Interviewer: What surface does this minibinder cover on its target, dihydrodipicolinate reductase from Alphaproteobacteria?

Designer: A short helix with neighbouring strands and loops, where greasy side chains lie among charged ones. Structures and binding changes alike are computed here, with nothing measured in a lab.

Interviewer: The target sequence is: MMKLNTVIMTAITVACLGMSTAFADVYMTGKEVAALVVGNTIEGQYRECTIGRKDFSEFFDEDGTVRGRERECRMTGNWTTYGGSWKVEDGKFCVYLGSDRTSGCFDYQVDEDGTLRRFNEEGAMDLMFKIYDGNPNNL

The 69-residue starting binder is: LPDILKGDLTPEQIERYREIVIDSELSANDKPQAFVVLHKLENEGPASASPGQLRNLAEIIDYAERLMQ

Co-folded model of the target and the binder:
């Protein structure tokens, strides 16, 4: 059984030794995210194609709209299209795609390879994507 | 550019370069690279970015400024 006081004291002691952090939450500002995705298209990047995952592509228009398409991961066939809106609010990038899809404001990180990771309000990564110039899927 | 190559940017300089990248017509490949380096310098200090990363940032900023001309 680990005592809470012991863990807290240990963490405080490490911080007091001048170590700022091994790594900090370096989230992008909403403006930085908008600068990346607005006028451009995101495409989901999954390492594994499990049941329920969708291949998707979403175009973010300068007028505040989003147009997307999805289908079952790594399948062929017809796309299901959808739409919504985006905005920058309170320093976060927000996306509203309807009640059955992504809706809300999120935190984002960018990797050195240009992959973006999105985090929900609980701090869990719920999306990983790459960005492509323009509207290559004519959405 | 010489200030970027030293990696010893003030908070005001970091914010100025961030705004240049945000407002630029850079490609989707270049903006993320610039933001990564700016975030490292801002949150971890000048030693956090390699000479190659600093050079890459400097090249991206130089190109962004030329596109805005």
């Amino acid at each position: 059984m680990m005592k809470l006081n012991t863990v807290i004291m240990t963490a405080i002691t490490v911080a007091c030794l001048g170590m700022s952090t091994a790594f900090a939450d370096v989230y992008m500002t909403g403006k930085e995210v908008a600068a990346l995705v607005v006028g451009n298209t995101i495409e989901g990047q999954y390492r594994e194609c499990t049941i329920g995952r969708k291949d998707f592509s979403e175009f973010f228009d300068e007028d505040g709209t989003v147009r997307g398409r999805e289908r079952e991961c790594r399948m062929t066939g017809n796309w299901t299209t959808y739409g919504g809106s985006w905005k920058v609010e309170d320093g976060k990038f927000c996306v509203y795609l309807g009640s059955d899809r992504t809706s809300g404001c999120f935190d984002y990180q960018v990797d050195e390879d240009g992959t973006l990771r999105r985090f929900n309000e609980e701090g869990a990564m719920d999306l990983m994507f790459k960005i492509y110039d323009g509207n290559p899927n004519n959405l | 550019l010489p200030d970027i190559l030293k990696g010893d940017l003030t908070p005001e300089q970091i914010e100025r370069y961030r705004e240049i990248v945000i407002d630029s017509e850079l490609s989707a490949n270049d903006k993320p690279q610039a933001f990564v380096v700016l975030h490292k310098l801002e949150n971890e200090g000048p030693a956090s970015a390699s000479p190659g990363q600093l050079r890459n940032l400097a090249e991206i900023i130089d190109y962004a400024e030329r596109l805005m001309q």

Each trial edits the baseline, the best binder so far. First comes Pro32→Ile + Phe35→Arg, in the binder's third helix. The proline touches target Leu36 and Gly114, the phenylalanine target Met28, Glu32 and Leu36. Is predicted binding weaker or stronger?

Designer: Much weaker, by prediction, with no reliable placement on the target. A charge probably suits that greasy patch poorly, though either edit could be responsible.

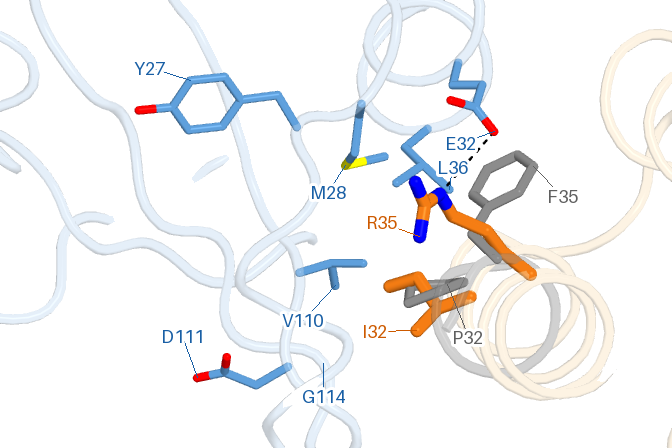
Pro32→Ile + Phe35→Arg near target Met28, Leu36 and Gly114, with old side chains gray, new ones orange and target residues blue. Here and below, any dashes link polar atoms that lie close in one sampled model; the text follows the consensus of the predictions, so the two can differ.

Interviewer: Met68, in the fourth helix, has no lasting target contact. Is the Met68→Ala variant predicted to bind less well?

Designer: No, about as well in the model. Alanine makes no contact either, and the baseline stays.

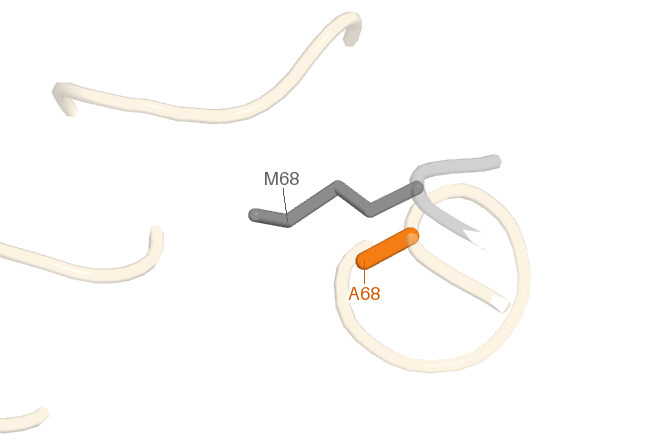
Met68→Ala, with no target residue close enough to draw.

Interviewer: Binder Glu25, in a loop, also lacks steady contact. Is Glu25→Pro bad news?

Designer: No, it's predicted good news, and becomes the baseline. Contacts don't explain it, since proline gains none. It may stiffen the loop between the binding helices.

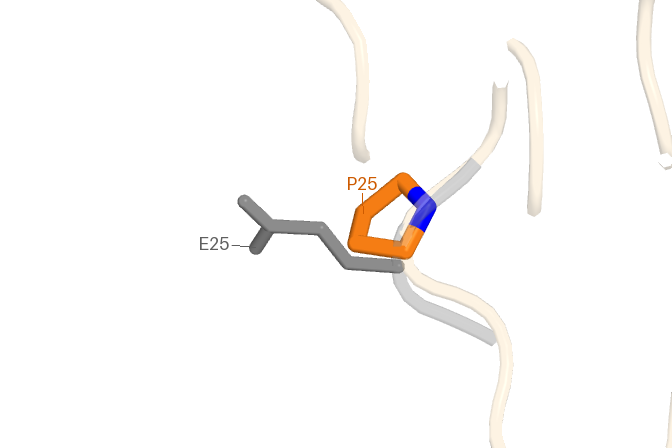
Glu25→Pro, with no target residue within drawing range.

Interviewer: Ile22, in the second helix, rests against target Lys31, Glu32 and Ala35, while Asn43, in the third, grazes target Val26. Does Ile22→Gln + Asn43→Leu qualify as an improvement?

Designer: It doesn't; predicted binding drops sharply, and the docking becomes uncertain. Losing isoleucine's nonpolar contact is a plausible cause, but the edits aren't separated.

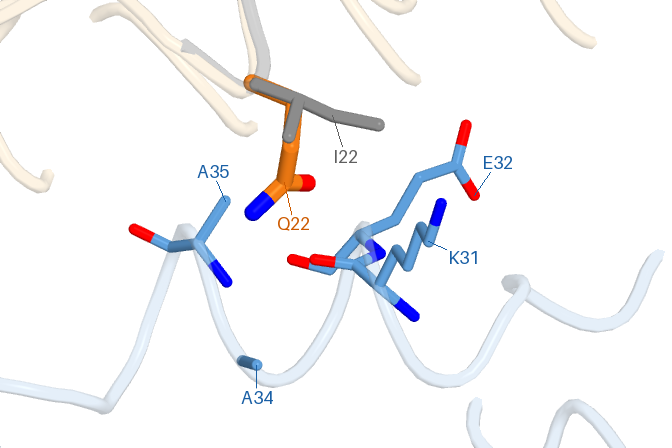
Ile22→Gln overlaid on the earlier pose, near target Lys31, Glu32 and Ala35.

Interviewer: What's Phe35→Glu likely to do, replacing the ring against target Met28, Glu32 and Leu36?

Designer: Likely diminish predicted binding greatly; no convincing complex emerges. This single edit shows the position matters. Presumably an acid is unwelcome among greasy side chains and beside another glutamate.

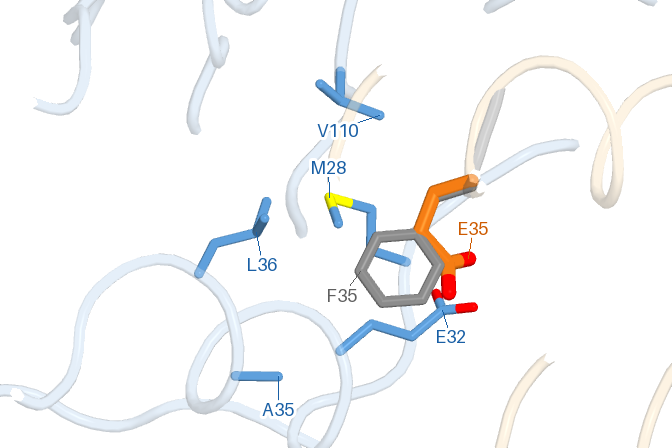
Phe35→Glu overlaid on the earlier pose, near target Met28, Glu32 and Leu36.

Interviewer: In the third helix, Ala28 touches target Ile131 and has a backbone hydrogen bond with target Asp133. Val36 touches target Val110 and Glu112. Is Ala28→His + Val36→Tyr a downgrade?

Designer: Yes, a large predicted downgrade. Histidine hydrogen-bonds to target Asp133 and Ile131's backbone, and tyrosine adds target Asp111, but binder Lys31 leaves target Ala35. The added bulk may disturb the fit.

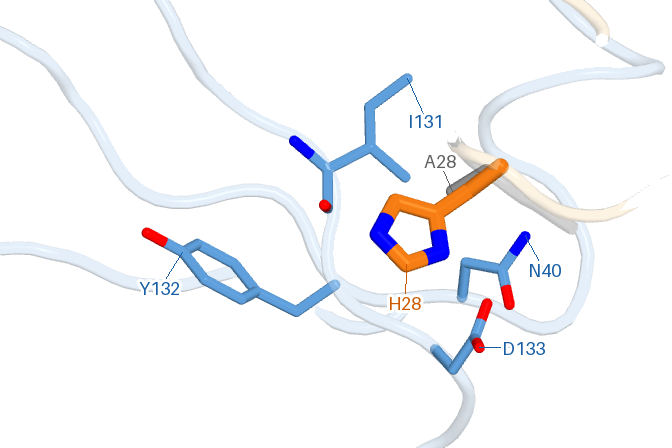
Ala28→His beside target Asn40, Ile131, Tyr132 and Asp133.

Interviewer: Phe35→Leu + Val36→Ala shrinks those neighbours over target Met28, Leu36 and Val110. Is the variant predicted to bind more weakly or more strongly?

Designer: Far more weakly, the model predicts. Leucine loses target Met28 and alanine loses target Glu112. Although binder Ala28 gains contacts, the smaller pair probably leaves the centre underfilled.

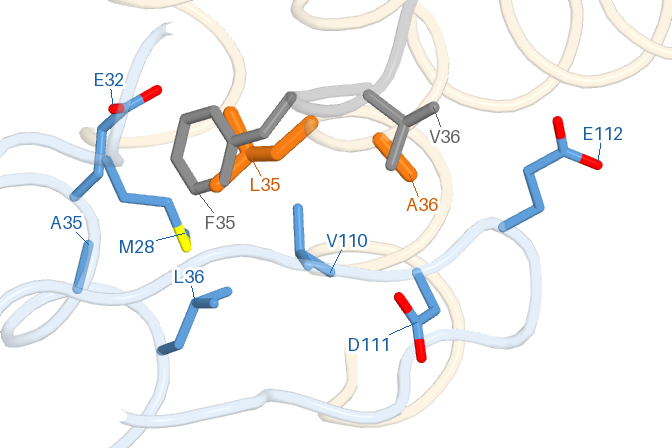
Phe35→Leu + Val36→Ala near target Met28, Leu36, Val110 and Glu112.

Interviewer: Gln13, in the second helix, has no steady contact, and Pro32 touches target Leu36 and Gly114. Is Gln13→Glu + Pro32→Met expected to bind less well?

Designer: No, it's predicted to bind better, and both edits carry forward. Methionine reaches target Val110, Gly114 and Leu116, and binder Phe35 gains target Ala35, though a few other contacts go. Glu13 stays clear. Better nonpolar filling is my guess, but neither edit is isolated.

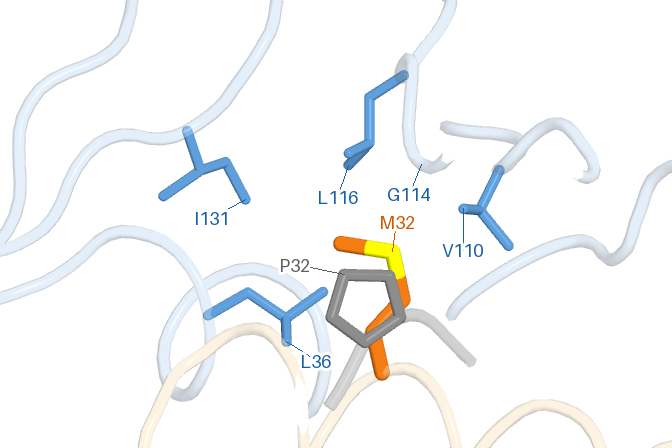
Pro32→Met among target Leu36, Val110, Gly114 and Leu116.

Interviewer: Arg18, in the second helix, forms a salt bridge with target Glu32. His39, in the third, hydrogen-bonds to that glutamate and touches target Val26 and Met28. Is Arg18→Lys + His39→Trp bad news?

Designer: Yes, very bad in the prediction. Lysine keeps the bridge, but tryptophan meets only target Val26 and Gln109. Binder Phe35 loses target Met28, and binder Glu19 loses its salt bridge to target Lys31. The larger ring may not fit.

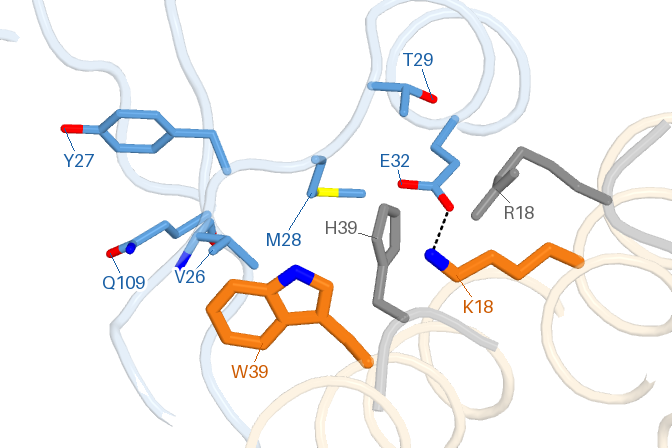
Arg18→Lys + His39→Trp near target Val26, Glu32 and Gln109.

Interviewer: Ile22 now touches target Lys31 and Ala35, and Phe35 covers target Met28, Glu32, Ala35 and Leu36. Does Ile22→Ala + Phe35→Tyr make the cut?

Designer: No, computed binding falls steeply. The binder shifts, both positions lose target Ala35, and binder His39 lets go of target Glu32. New polar contacts elsewhere apparently don't compensate.

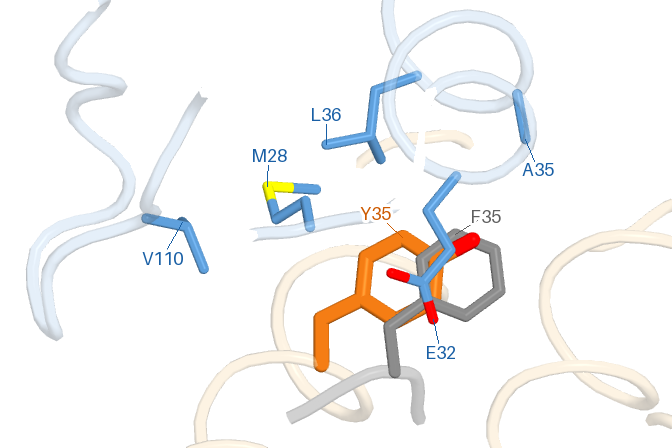
Phe35→Tyr near target Met28, Glu32, Ala35 and Leu36.

Interviewer: What's Pro2→Leu + Phe35→Tyr likely to do? That changes the same ring and a first-helix proline without steady contact.

Designer: Likely weaken modelled binding a lot. Leu2 stays clear. Tyrosine hydrogen-bonds to target Glu32's backbone but loses target Ala35, and binder Glu19's bridge goes. The hydroxyl may spoil a snug fit, although Leu2 could affect the fold.

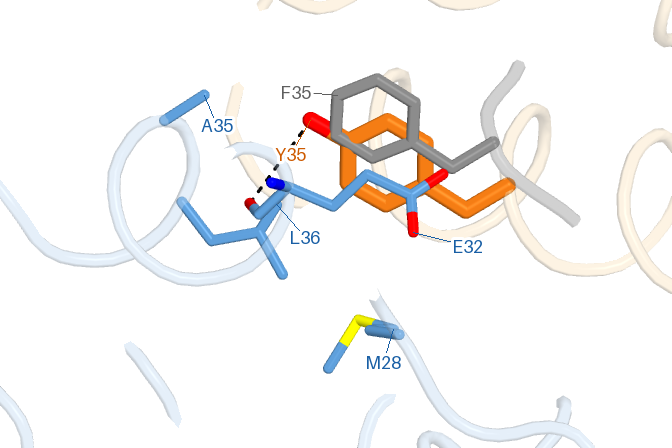
Phe35→Tyr beside target Met28, Glu32, Ala35 and Leu36.

Interviewer: Ala28 now only brushes target Leu36, Asn40, Ile131 and Asp133, and nearby binder Asp30 has no steady contact. Is Ala28→Phe + Asp30→Leu a downgrade?

Designer: No, a predicted upgrade, and the new baseline. Phenylalanine lies against target Leu36, Ile131, Tyr132 and Asp133, plausibly covering greasy surface that alanine scarcely reaches. Leu30 stays off the target, but may contribute indirectly.

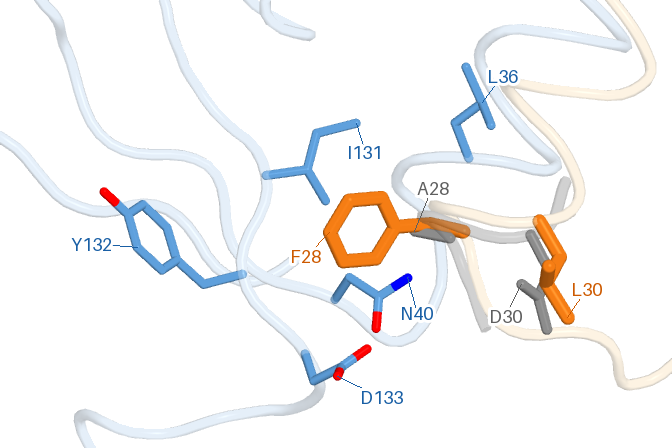
Ala28→Phe + Asp30→Leu near target Leu36, Ile131, Tyr132 and Asp133.

Interviewer: Glu19→Val + Phe35→Tyr replaces the second helix's salt bridge to target Lys31 and the ring over target Met28 and Leu36. Is computed binding weaker or stronger?

Designer: Much weaker, the model says, and it can't settle on a placement. Valine cannot pair with lysine, but tyrosine may share the blame.

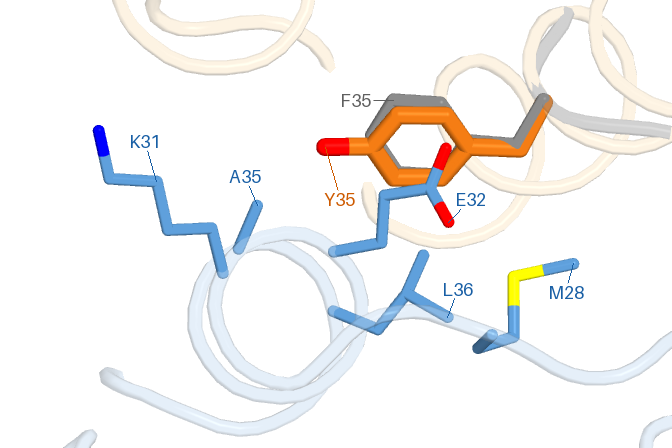
Phe35→Tyr overlaid on the earlier pose, near target Met28, Lys31 and Leu36.

Interviewer: Phe28 has those four target contacts, and Met32 touches target Leu36, Val110 and Gly114. Is Phe28→Ala + Met32→Arg predicted to bind less well?

Designer: Yes, less well by prediction, and the binder shifts. Alanine keeps only target Leu36. Arginine loses that residue but hydrogen-bonds to target Glu112's backbone, seemingly too little return for the lost nonpolar contact.

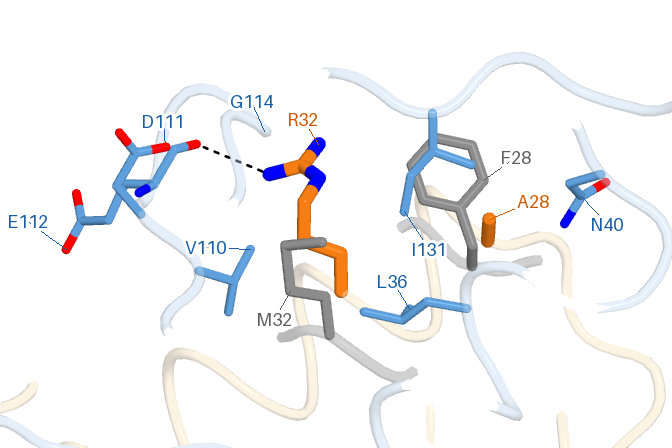
Phe28→Ala + Met32→Arg near target Leu36, Val110, Glu112 and Ile131.

Interviewer: Is Arg18→Asn + Phe35→Tyr bad news? Both old residues touch target Glu32, arginine through its salt bridge.

Designer: Yes, expected binding is far poorer, with no trustworthy arrangement. Asparagine is short and uncharged, so probably can't replace the bridge, though tyrosine again clouds the cause.

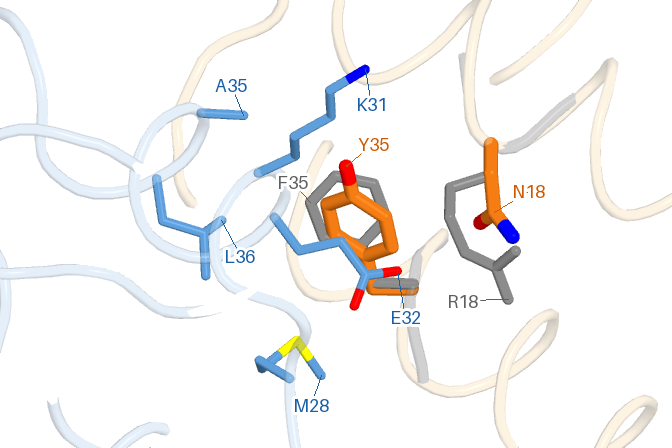
Arg18→Asn + Phe35→Tyr overlaid on the earlier pose, near target Met28, Glu32 and Leu36.

Interviewer: Phe28 sits against target Leu36 and Ile131, among others, and binder Lys31, a helical turn along, against target Ala35. Does Phe28→Asp + Lys31→Met qualify as a gain?

Designer: It doesn't; modelled binding plunges, and the complex is poorly defined. Aspartate would put charge by greasy residues and target Asp133. Methionine's part is unclear.

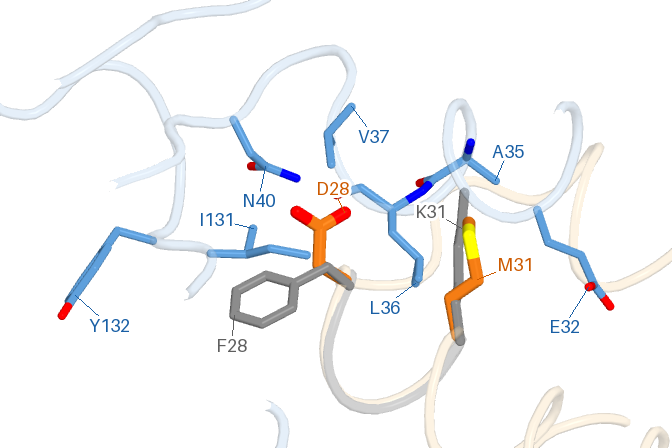
Phe28→Asp + Lys31→Met overlaid on the earlier pose, near target Ala35, Leu36 and Ile131.

Interviewer: Ile22 touches target Lys31, Glu32 and Ala35, and Met32 target Leu36, Val110 and Gly114. What's Ile22→Tyr + Met32→Tyr likely to do?

Designer: Likely reduce predicted binding substantially. Tyr22 loses target Glu32, while Tyr32 keeps methionine's partners and hydrogen-bonds to target Glu112's backbone. The contacts hardly explain so large a fall.

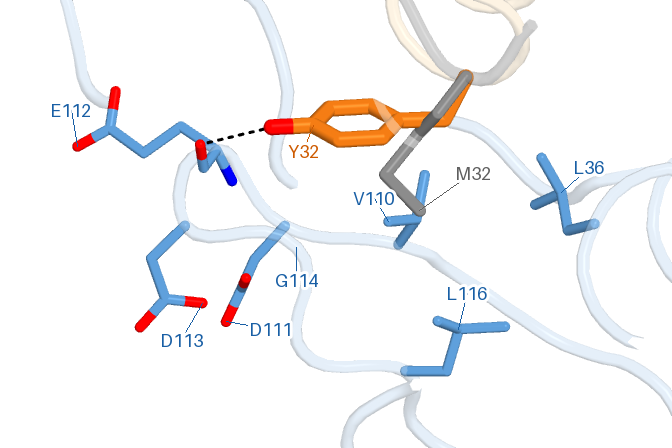
Met32→Tyr near target Leu36, Val110, Glu112 and Gly114.

Interviewer: His39 touches target Val26 and hydrogen-bonds to target Glu32. Is His39→Met a downgrade?

Designer: Yes, a major one in the prediction. Methionine touches target Val26 and Met28 but loses Glu32, and binder Phe35 loses target Met28. As with tryptophan, that suggests histidine's hydrogen bond and shape both matter.

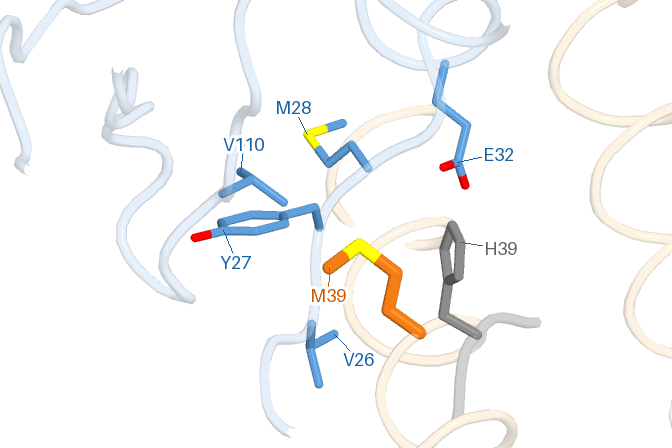
His39→Met near target Val26, Met28 and Glu32.

Interviewer: Which design comes out best?

Designer: The one carrying Gln13→Glu + Glu25→Pro + Ala28→Phe + Asp30→Leu + Pro32→Met. It has a confidently modelled interface and far better predicted binding than the start.

Its sequence is: LPDILKGDLTPEEIERYREIVIDSPLSFNLKMQAFVVLHKLENEGPASASPGQLRNLAEIIDYAERLMQ

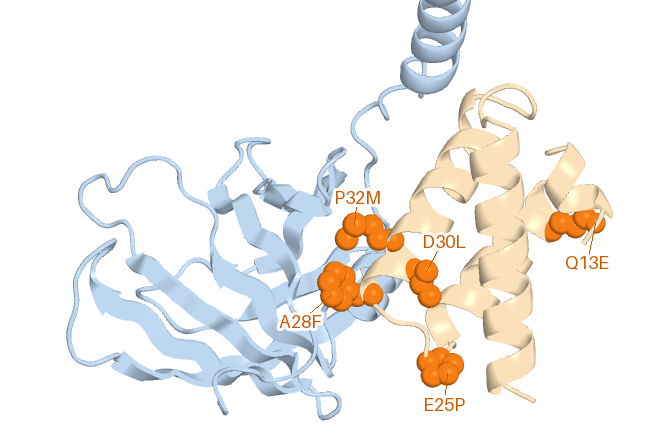
The final complex, with the target pale blue, the binder pale orange and side chains changed from the start as orange spheres.

Interviewer: So what does this target want from a binder?

Designer: The predictions favor a nonpolar stripe around target Leu36: phenylalanine at binder position 28 toward target Ile131, methionine at 32 toward target Val110, and phenylalanine at 35 over target Met28. Binder Ile22 and Lys31 flank target Ala35. They also favor polar anchors, with binder Arg18 and His39 holding target Glu32 and binder Glu19 pairing with target Lys31, plus proline at binder position 25.

They argue against charge in the stripe, leucine or tyrosine at 35, and replacing Ile22 or His39, even where new hydrogen bonds appear. Among interface edits, only Phe35→Glu and His39→Met stand alone, so the other preferences are less certain.